# Designing a minibinder for a MobA-like NTP transferase domain

An exposed protein surface that mixes charged, polar and nonpolar groups poses a chemical problem: a binder has to displace water, replace the hydrogen bonds that water supplies, and hold a complementary shape. Here that surface belongs to a MobA-like NTP transferase domain-containing protein from Planctomycetota, and the binder is an 80-residue miniprotein. All structures and outcomes below are computed by a structure prediction model, so real binding may differ.

Target sequence: MDQSAQSTAESRIPEVSDCVILAGGAGKRMGGPKAVLEYQGQRLIERIHSTVTPLFERVCASVKSPEIIKQFSALDWHTVVEDPPEANSLHQVLENVIDTVQAPVFVVAVDLPELSAPLIRKICSHYSPGKSVIAVEDDRPQPLAAIWDPTALDFSTPQNGDLALLAWVRRAPFVQLNWPQDFPGIDAQSPFRNLNEPRDLSNETGSP

Starting binder: DEALEAFKKRYLDKGLATEEDYENFKEDVERFKAAGIKPTPEQLLAYYEFFMRRKKGRVLLPTPKALREFLERAEEEARR

Mutations are always in the binder. Each mutant is compared with the template, meaning the best design so far. The first template is the starting binder, which the model cannot place reliably on the target.

## The binder's strand and its flanks

What does L61→P do in the binder's short strand?

Prediction: It is predicted to diminish binding. Neither version settles into a reliable position on the target, so no contacts explain the difference.

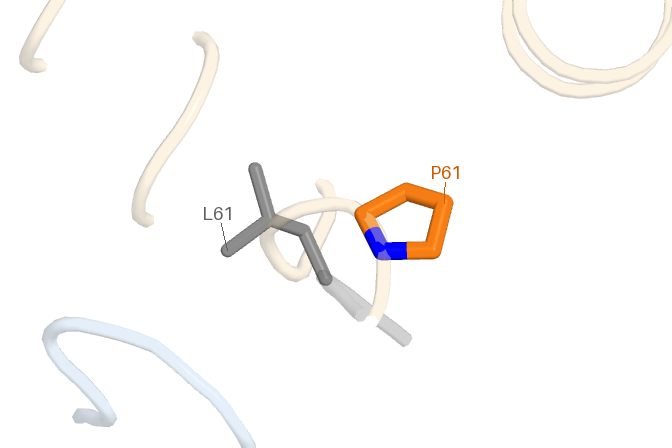
Close-up of L61→P, with the old side chain gray and the new one orange; target residues, blue in other close-ups, are too distant to appear. Dashes in these pictures mark polar contacts in a single prediction; a bond that most other predictions lack is treated as absent in the text.

How does R58→I, in the loop before the strand, affect binding?

Prediction: This mutant is predicted to bind more weakly. A long, charged side chain becomes branched and nonpolar, but placement remains uncertain and no lost contact can be identified.

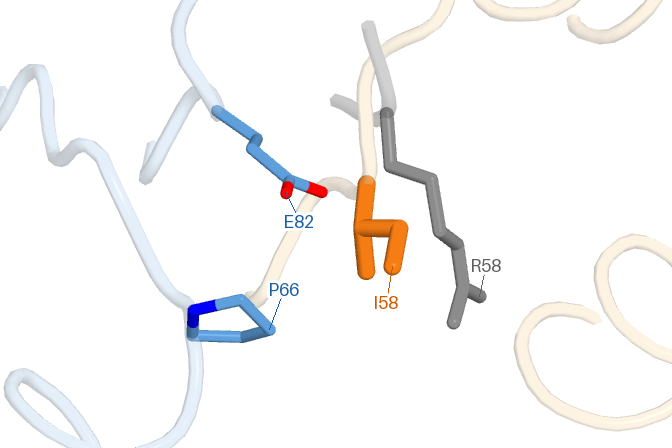
R58→I with target P66 and E82.

What follows from G57→N/A66→L, in that loop and helix 4?

Prediction: The modelled interface deteriorates. Both residues grow, and the binder still has no dependable position. The effects cannot be separated, and the starting binder remains the template.

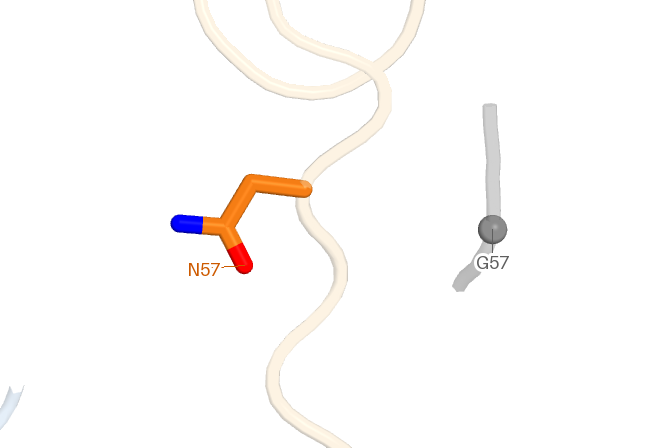
G57→N, with no target residue near enough to draw.

What about L60→I/P62→Q, in and just after the strand?

Prediction: The pair is predicted to boost binding and becomes the template. The binder now takes a defined position. Its I60 rests against target P66, V80, V81 and E82 and forms a backbone hydrogen bond with V80, while its Q62 meets target T79. Isoleucine favors extended strands, and replacing proline restores a backbone NH. Either could help the binder pair with the target's strand, but neither is tested alone.

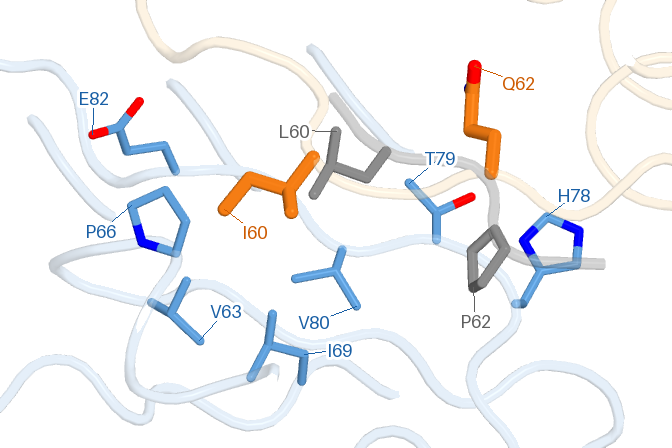
L60→I/P62→Q with target residues including P66, T79, V80 and E82.

What happens when R58→E reverses a loop charge?

Prediction: Binding is predicted to be far weaker. Binder R58 shares a backbone hydrogen bond with target E82, whereas the mutant cannot be placed reliably. Glutamate has the same backbone groups, so the arginine side chain may help hold this loop in position.

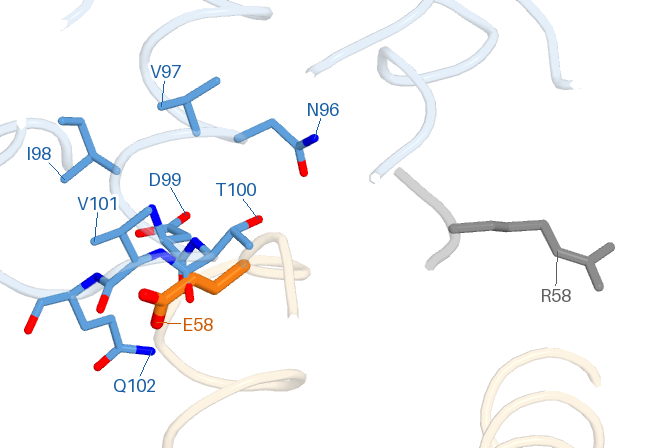
R58→E with target residues including N96, D99 and T100.

## Helix 4 and the loops around the strand

How does helix 4 respond to F70→H?

Prediction: The mutation is predicted to diminish binding. Binder F70 lies against target H78, and with histidine the binder's position becomes uncertain. The smaller, more polar ring probably replaces phenylalanine's nonpolar packing poorly.

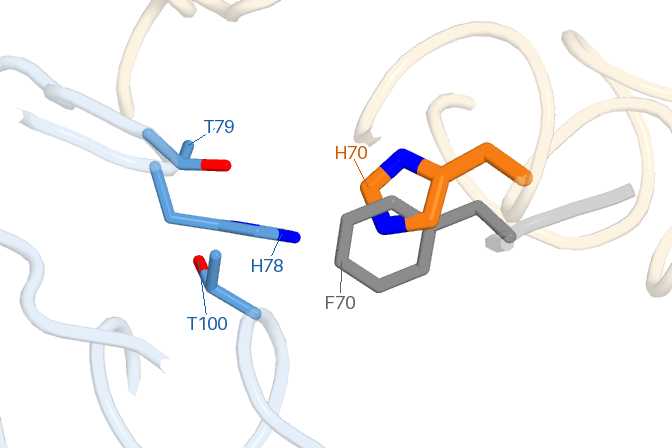
F70→H with target H78, T79 and T100.

What is the combined effect of K38→N/K56→G/L61→P?

Prediction: The mutant is predicted to bind more tightly, and all three mutations carry forward. Binder position 38 has no lasting target contact either way. Binder K56 lies against target P84 and hydrogen-bonds through its backbone to target N96, while glycine only grazes that area. Binder P61 brushes target H78 and T79, giving up leucine's packing with target W77 and V80 and its backbone bond to V80.

Elsewhere, binder F50, F51 and R54 release target Q102. Binder R54 now bonds to target N96, binder R58 leans on target E82, and binder V59 meets target T100. This rearrangement may explain the gain, though no single mutation can be credited. L61→P alone is unfavorable in the starting binder, so context probably matters.

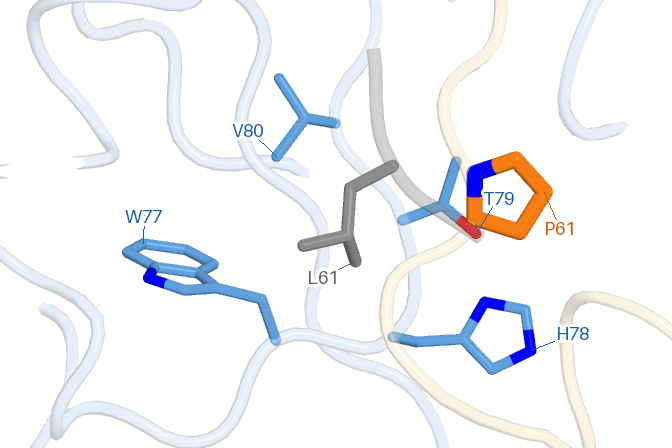
L61→P with target W77, H78, T79 and V80.

What does T63→L do just before helix 4?

Prediction: The modelled interface deteriorates sharply. Binder T63 only skims target W77 and H78, yet leucine leaves the complex without a reliable arrangement. Threonine often caps the start of a helix with its hydroxyl, so the cost may lie in the binder's own structure.

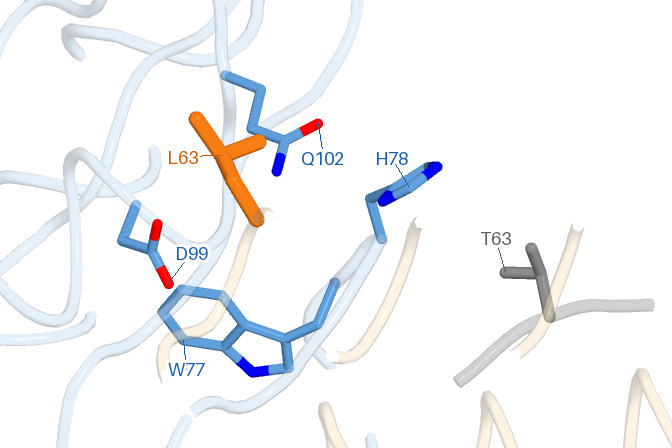
T63→L with target W77, H78, D99 and Q102.

How does G57→N fare by itself on this template?

Prediction: Predicted binding is essentially unchanged, and the template keeps glycine. Binder G57 bonds to target N96 through its backbone. Asparagine also bonds to N96, reaches the backbone of target E82, and packs against target E82 and P84. Binder K55 gains polar links to target N96, D99 and T100 as binder R54 loses its bond to N96. The added contacts may only repay the cost of removing water and rearranging the loop.

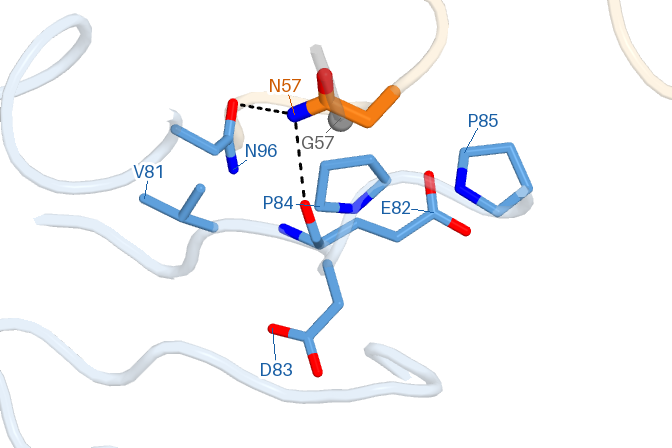
G57→N with target residues including E82, P84 and N96.

What results from G57→M/I60→H?

Prediction: This mutant is predicted to bind much more weakly. In the template, binder G57 bonds to target N96 and binder I60 covers target P66 and V80. The mutant has no trustworthy placement. Polar histidine plausibly suits that nonpolar patch poorly, although methionine may contribute too.

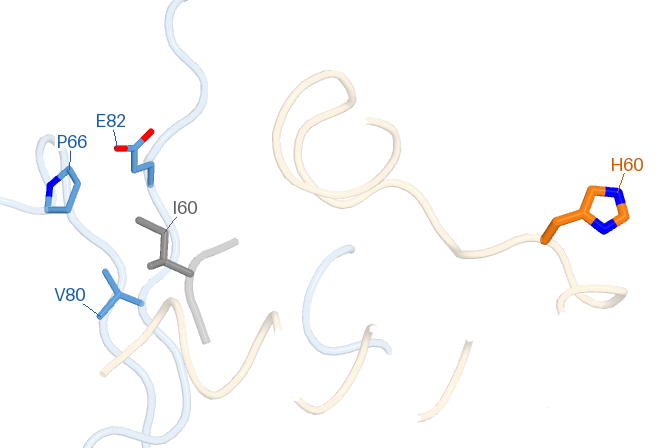
I60→H with target P66, V80 and E82.

What happens when G56→K restores the original lysine?

Prediction: The modelled interface fares about the same, and glycine stays. Both residues merely brush target P84 and P85, although binder R54 loses its bond to target N96 in the mutant. This suggests that K56→G is not the main source of the earlier gain.

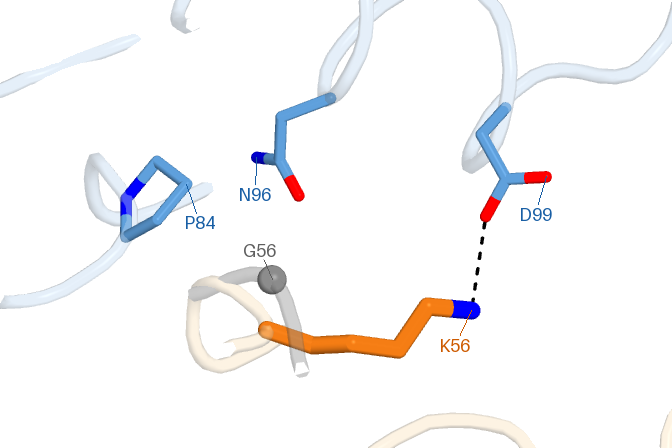
G56→K with target P84, N96 and D99.

How does V59→M/Q62→A/T63→D affect the strand region?

Prediction: The combination is predicted to diminish binding greatly. Binder V59 contacts target T100, binder Q62 lies along target W77 through V80 with a backbone bond to H78, and binder T63 grazes the same stretch. After mutation, the model cannot position the binder reliably. Losing glutamine's packing is a plausible cause, but so are the longer methionine and the new negative charge.

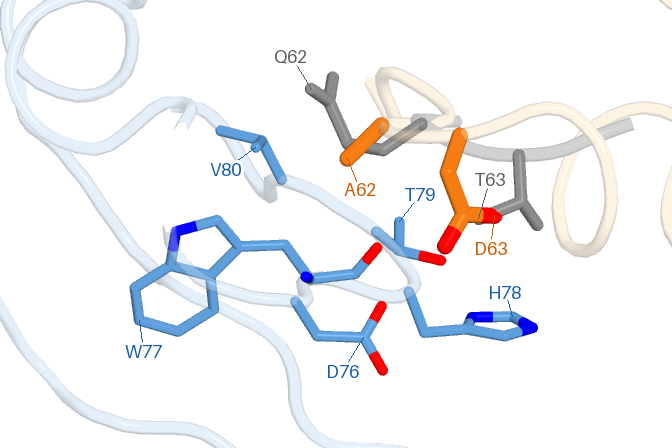
Q62→A/T63→D with target D76 through V80.

## The helices and the strand between them

What does P64→E do at the start of helix 4?

Prediction: The modelled interface improves, and E64 joins the template. Neither residue holds a steady contact with the target. Binder K55 gains hydrogen bonds to target N96 and T100 and a salt bridge to target D99, while binder R54 and G57 lose their bonds to N96. The benefit appears indirect, perhaps from a shift in the helix. The same K55 contacts arise with G57→N without a gain, so they are not a full explanation.

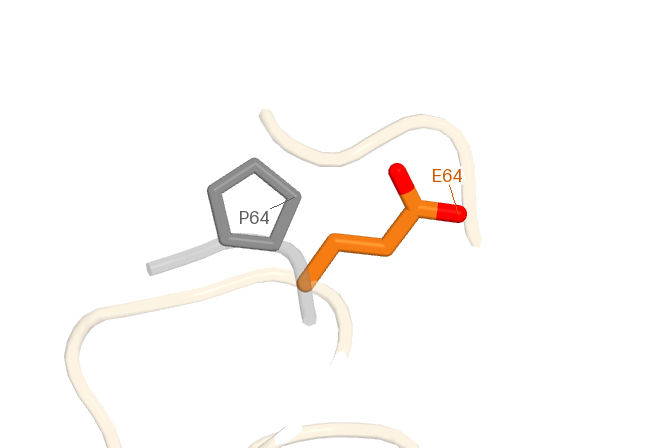
P64→E, with no target residue within drawing range.

What is the effect of I37→V/Y47→F/F70→H?

Prediction: Much weaker binding is predicted. Binder positions 37 and 47 make no persistent target contact before or after. Binder F70, which in this template packs against target T79 and T100, gives way to a histidine that touches target H78 and hydrogen-bonds to T79. Binder K55 also loses its polar links. The earlier F70→H result makes histidine the likeliest cause, though this mutant does not isolate it.

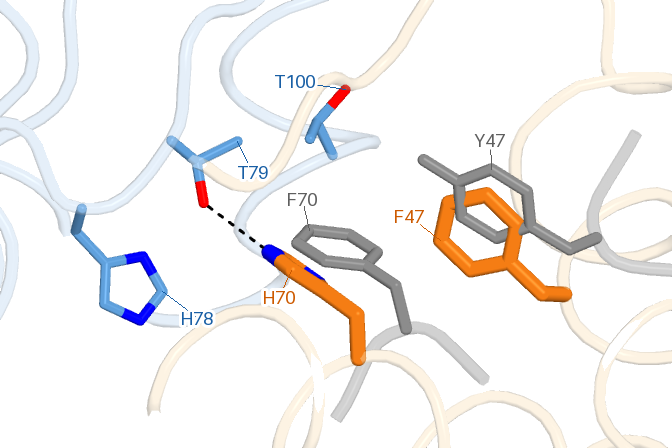
Y47→F/F70→H with target H78, T79 and T100.

What happens when G56→K/I60→L/Q62→P brings back starting residues?

Prediction: The modelled interface deteriorates severely. Binder I60 and Q62 pair through their backbones with target V80 and H78, whereas the mutant has no dependable position. Proline lacks a backbone NH and leucine favors strands less than isoleucine, so disrupted pairing is a reasonable inference, especially as G56→K alone is neutral.

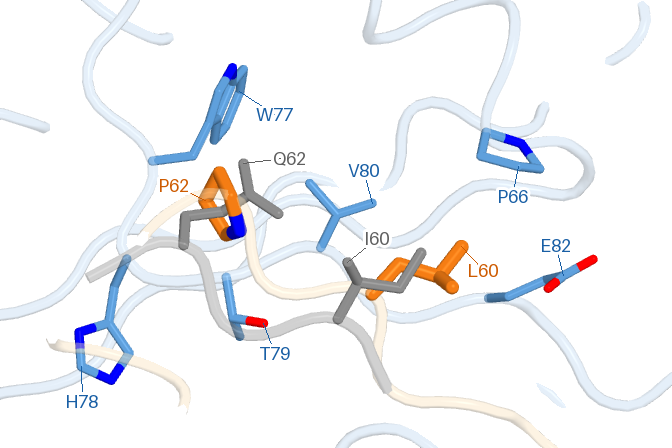
I60→L/Q62→P with target residues including P66, H78 and V80.

How does Y47→F, in helix 3, behave alone?

Prediction: It is predicted to boost binding and is carried forward. Neither ring makes steady contact with the target, so contacts do not explain the gain. Removing the hydroxyl may improve packing within the binder. The earlier triple mutant evidently masks this benefit.

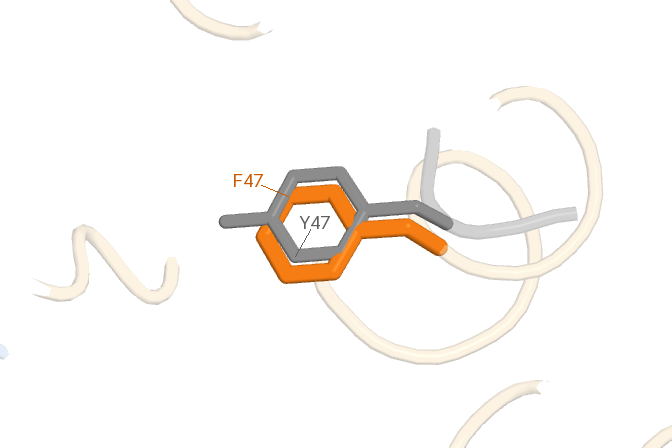
Y47→F, with no target residue close enough to show.

## The loop before the strand

What follows from G56→W/R58→N?

Prediction: The mutant is predicted to bind far more weakly. Binder W56 rests on target E95, replacing glycine's light touch on target P84 and P85. Binder N58 keeps arginine's backbone pairing and packing with target E82, but binder K55 loses its links to target N96, D99 and T100. Either mutation could reshape the loop and displace that lysine.

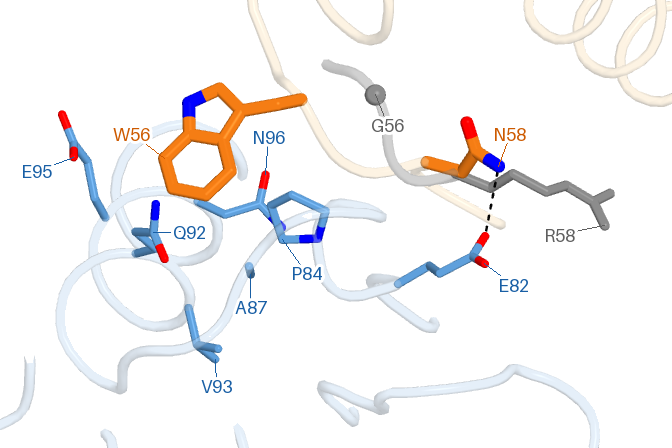
G56→W/R58→N with target residues including E82, P84, E95 and N96.

How does R58→K, which preserves the charge, compare?

Prediction: It is predicted to diminish binding greatly. Binder R58 packs and hydrogen-bonds with target E82, while the lysine mutant cannot be placed with confidence. Positive charge is apparently insufficient. Every replacement tried here is unfavorable, alone or in combination, which suggests a role for arginine's reach or its flat guanidinium group.

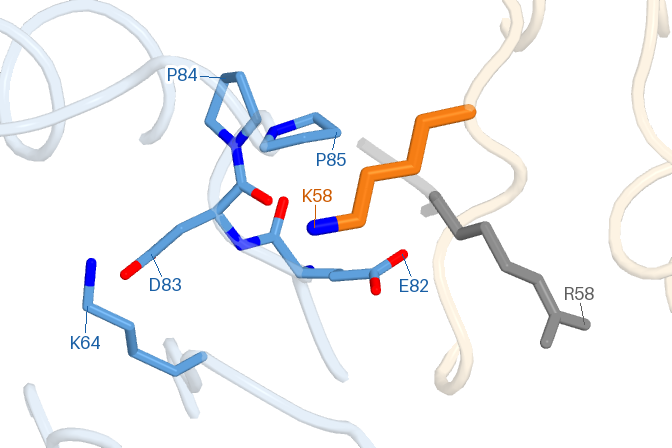
R58→K with target residues including E82, D83 and P84.

## The whole interface

The best design is the template produced by Y47→F. It carries K38→N/Y47→F/K56→G/L60→I/L61→P/P62→Q/P64→E, has a confidently modelled interface, and is predicted to bind far more tightly than the starting binder.

Final binder: DEALEAFKKRYLDKGLATEEDYENFKEDVERFKAAGINPTPEQLLAFYEFFMRRKGGRVIPQTEKALREFLERAEEEARR

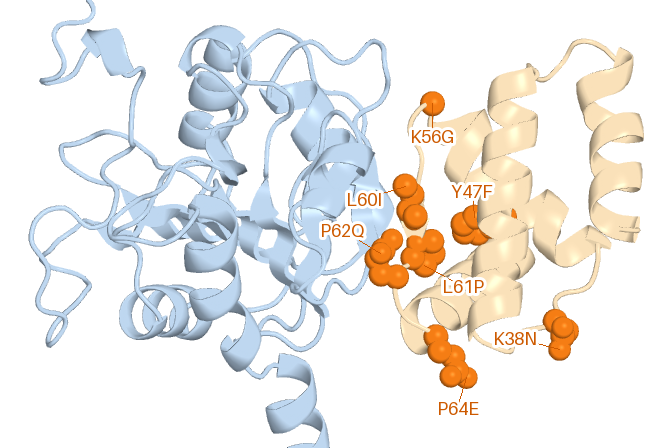
The final complex, with the target pale blue, the binder pale orange and side chains that differ from the start as orange spheres.

The predictions favor a binder that pairs its backbone with the target's strand region: binder R58 with target E82, binder I60 with target V80, and binder Q62 with target H78. The preferred side chains are arginine at 58, a branched nonpolar residue at 60 against target P66 and V80, and glutamine at 62 along target W77 through V80.

Nonpolar binder V59 and F70 cover target T100, with F70 also meeting target T79. Polar contacts surround them: binder K55 with target N96, D99 and T100, binder K65 with target E57, binder E69 with target H78, and binder R73 with target T100 and Q102. These charged binder residues are not tested by mutation, and K65 also sits near the like charge of the target's own R58.

The predictions also favor keeping binder T63, E64 and F47, despite little or no target contact. They argue against replacing binder R58, even with lysine, and against histidine at 70 or leucine at 63. Histidine at 60, alanine or proline at 62 and tryptophan at 56 also look unfavorable, though that evidence comes only from combined mutations.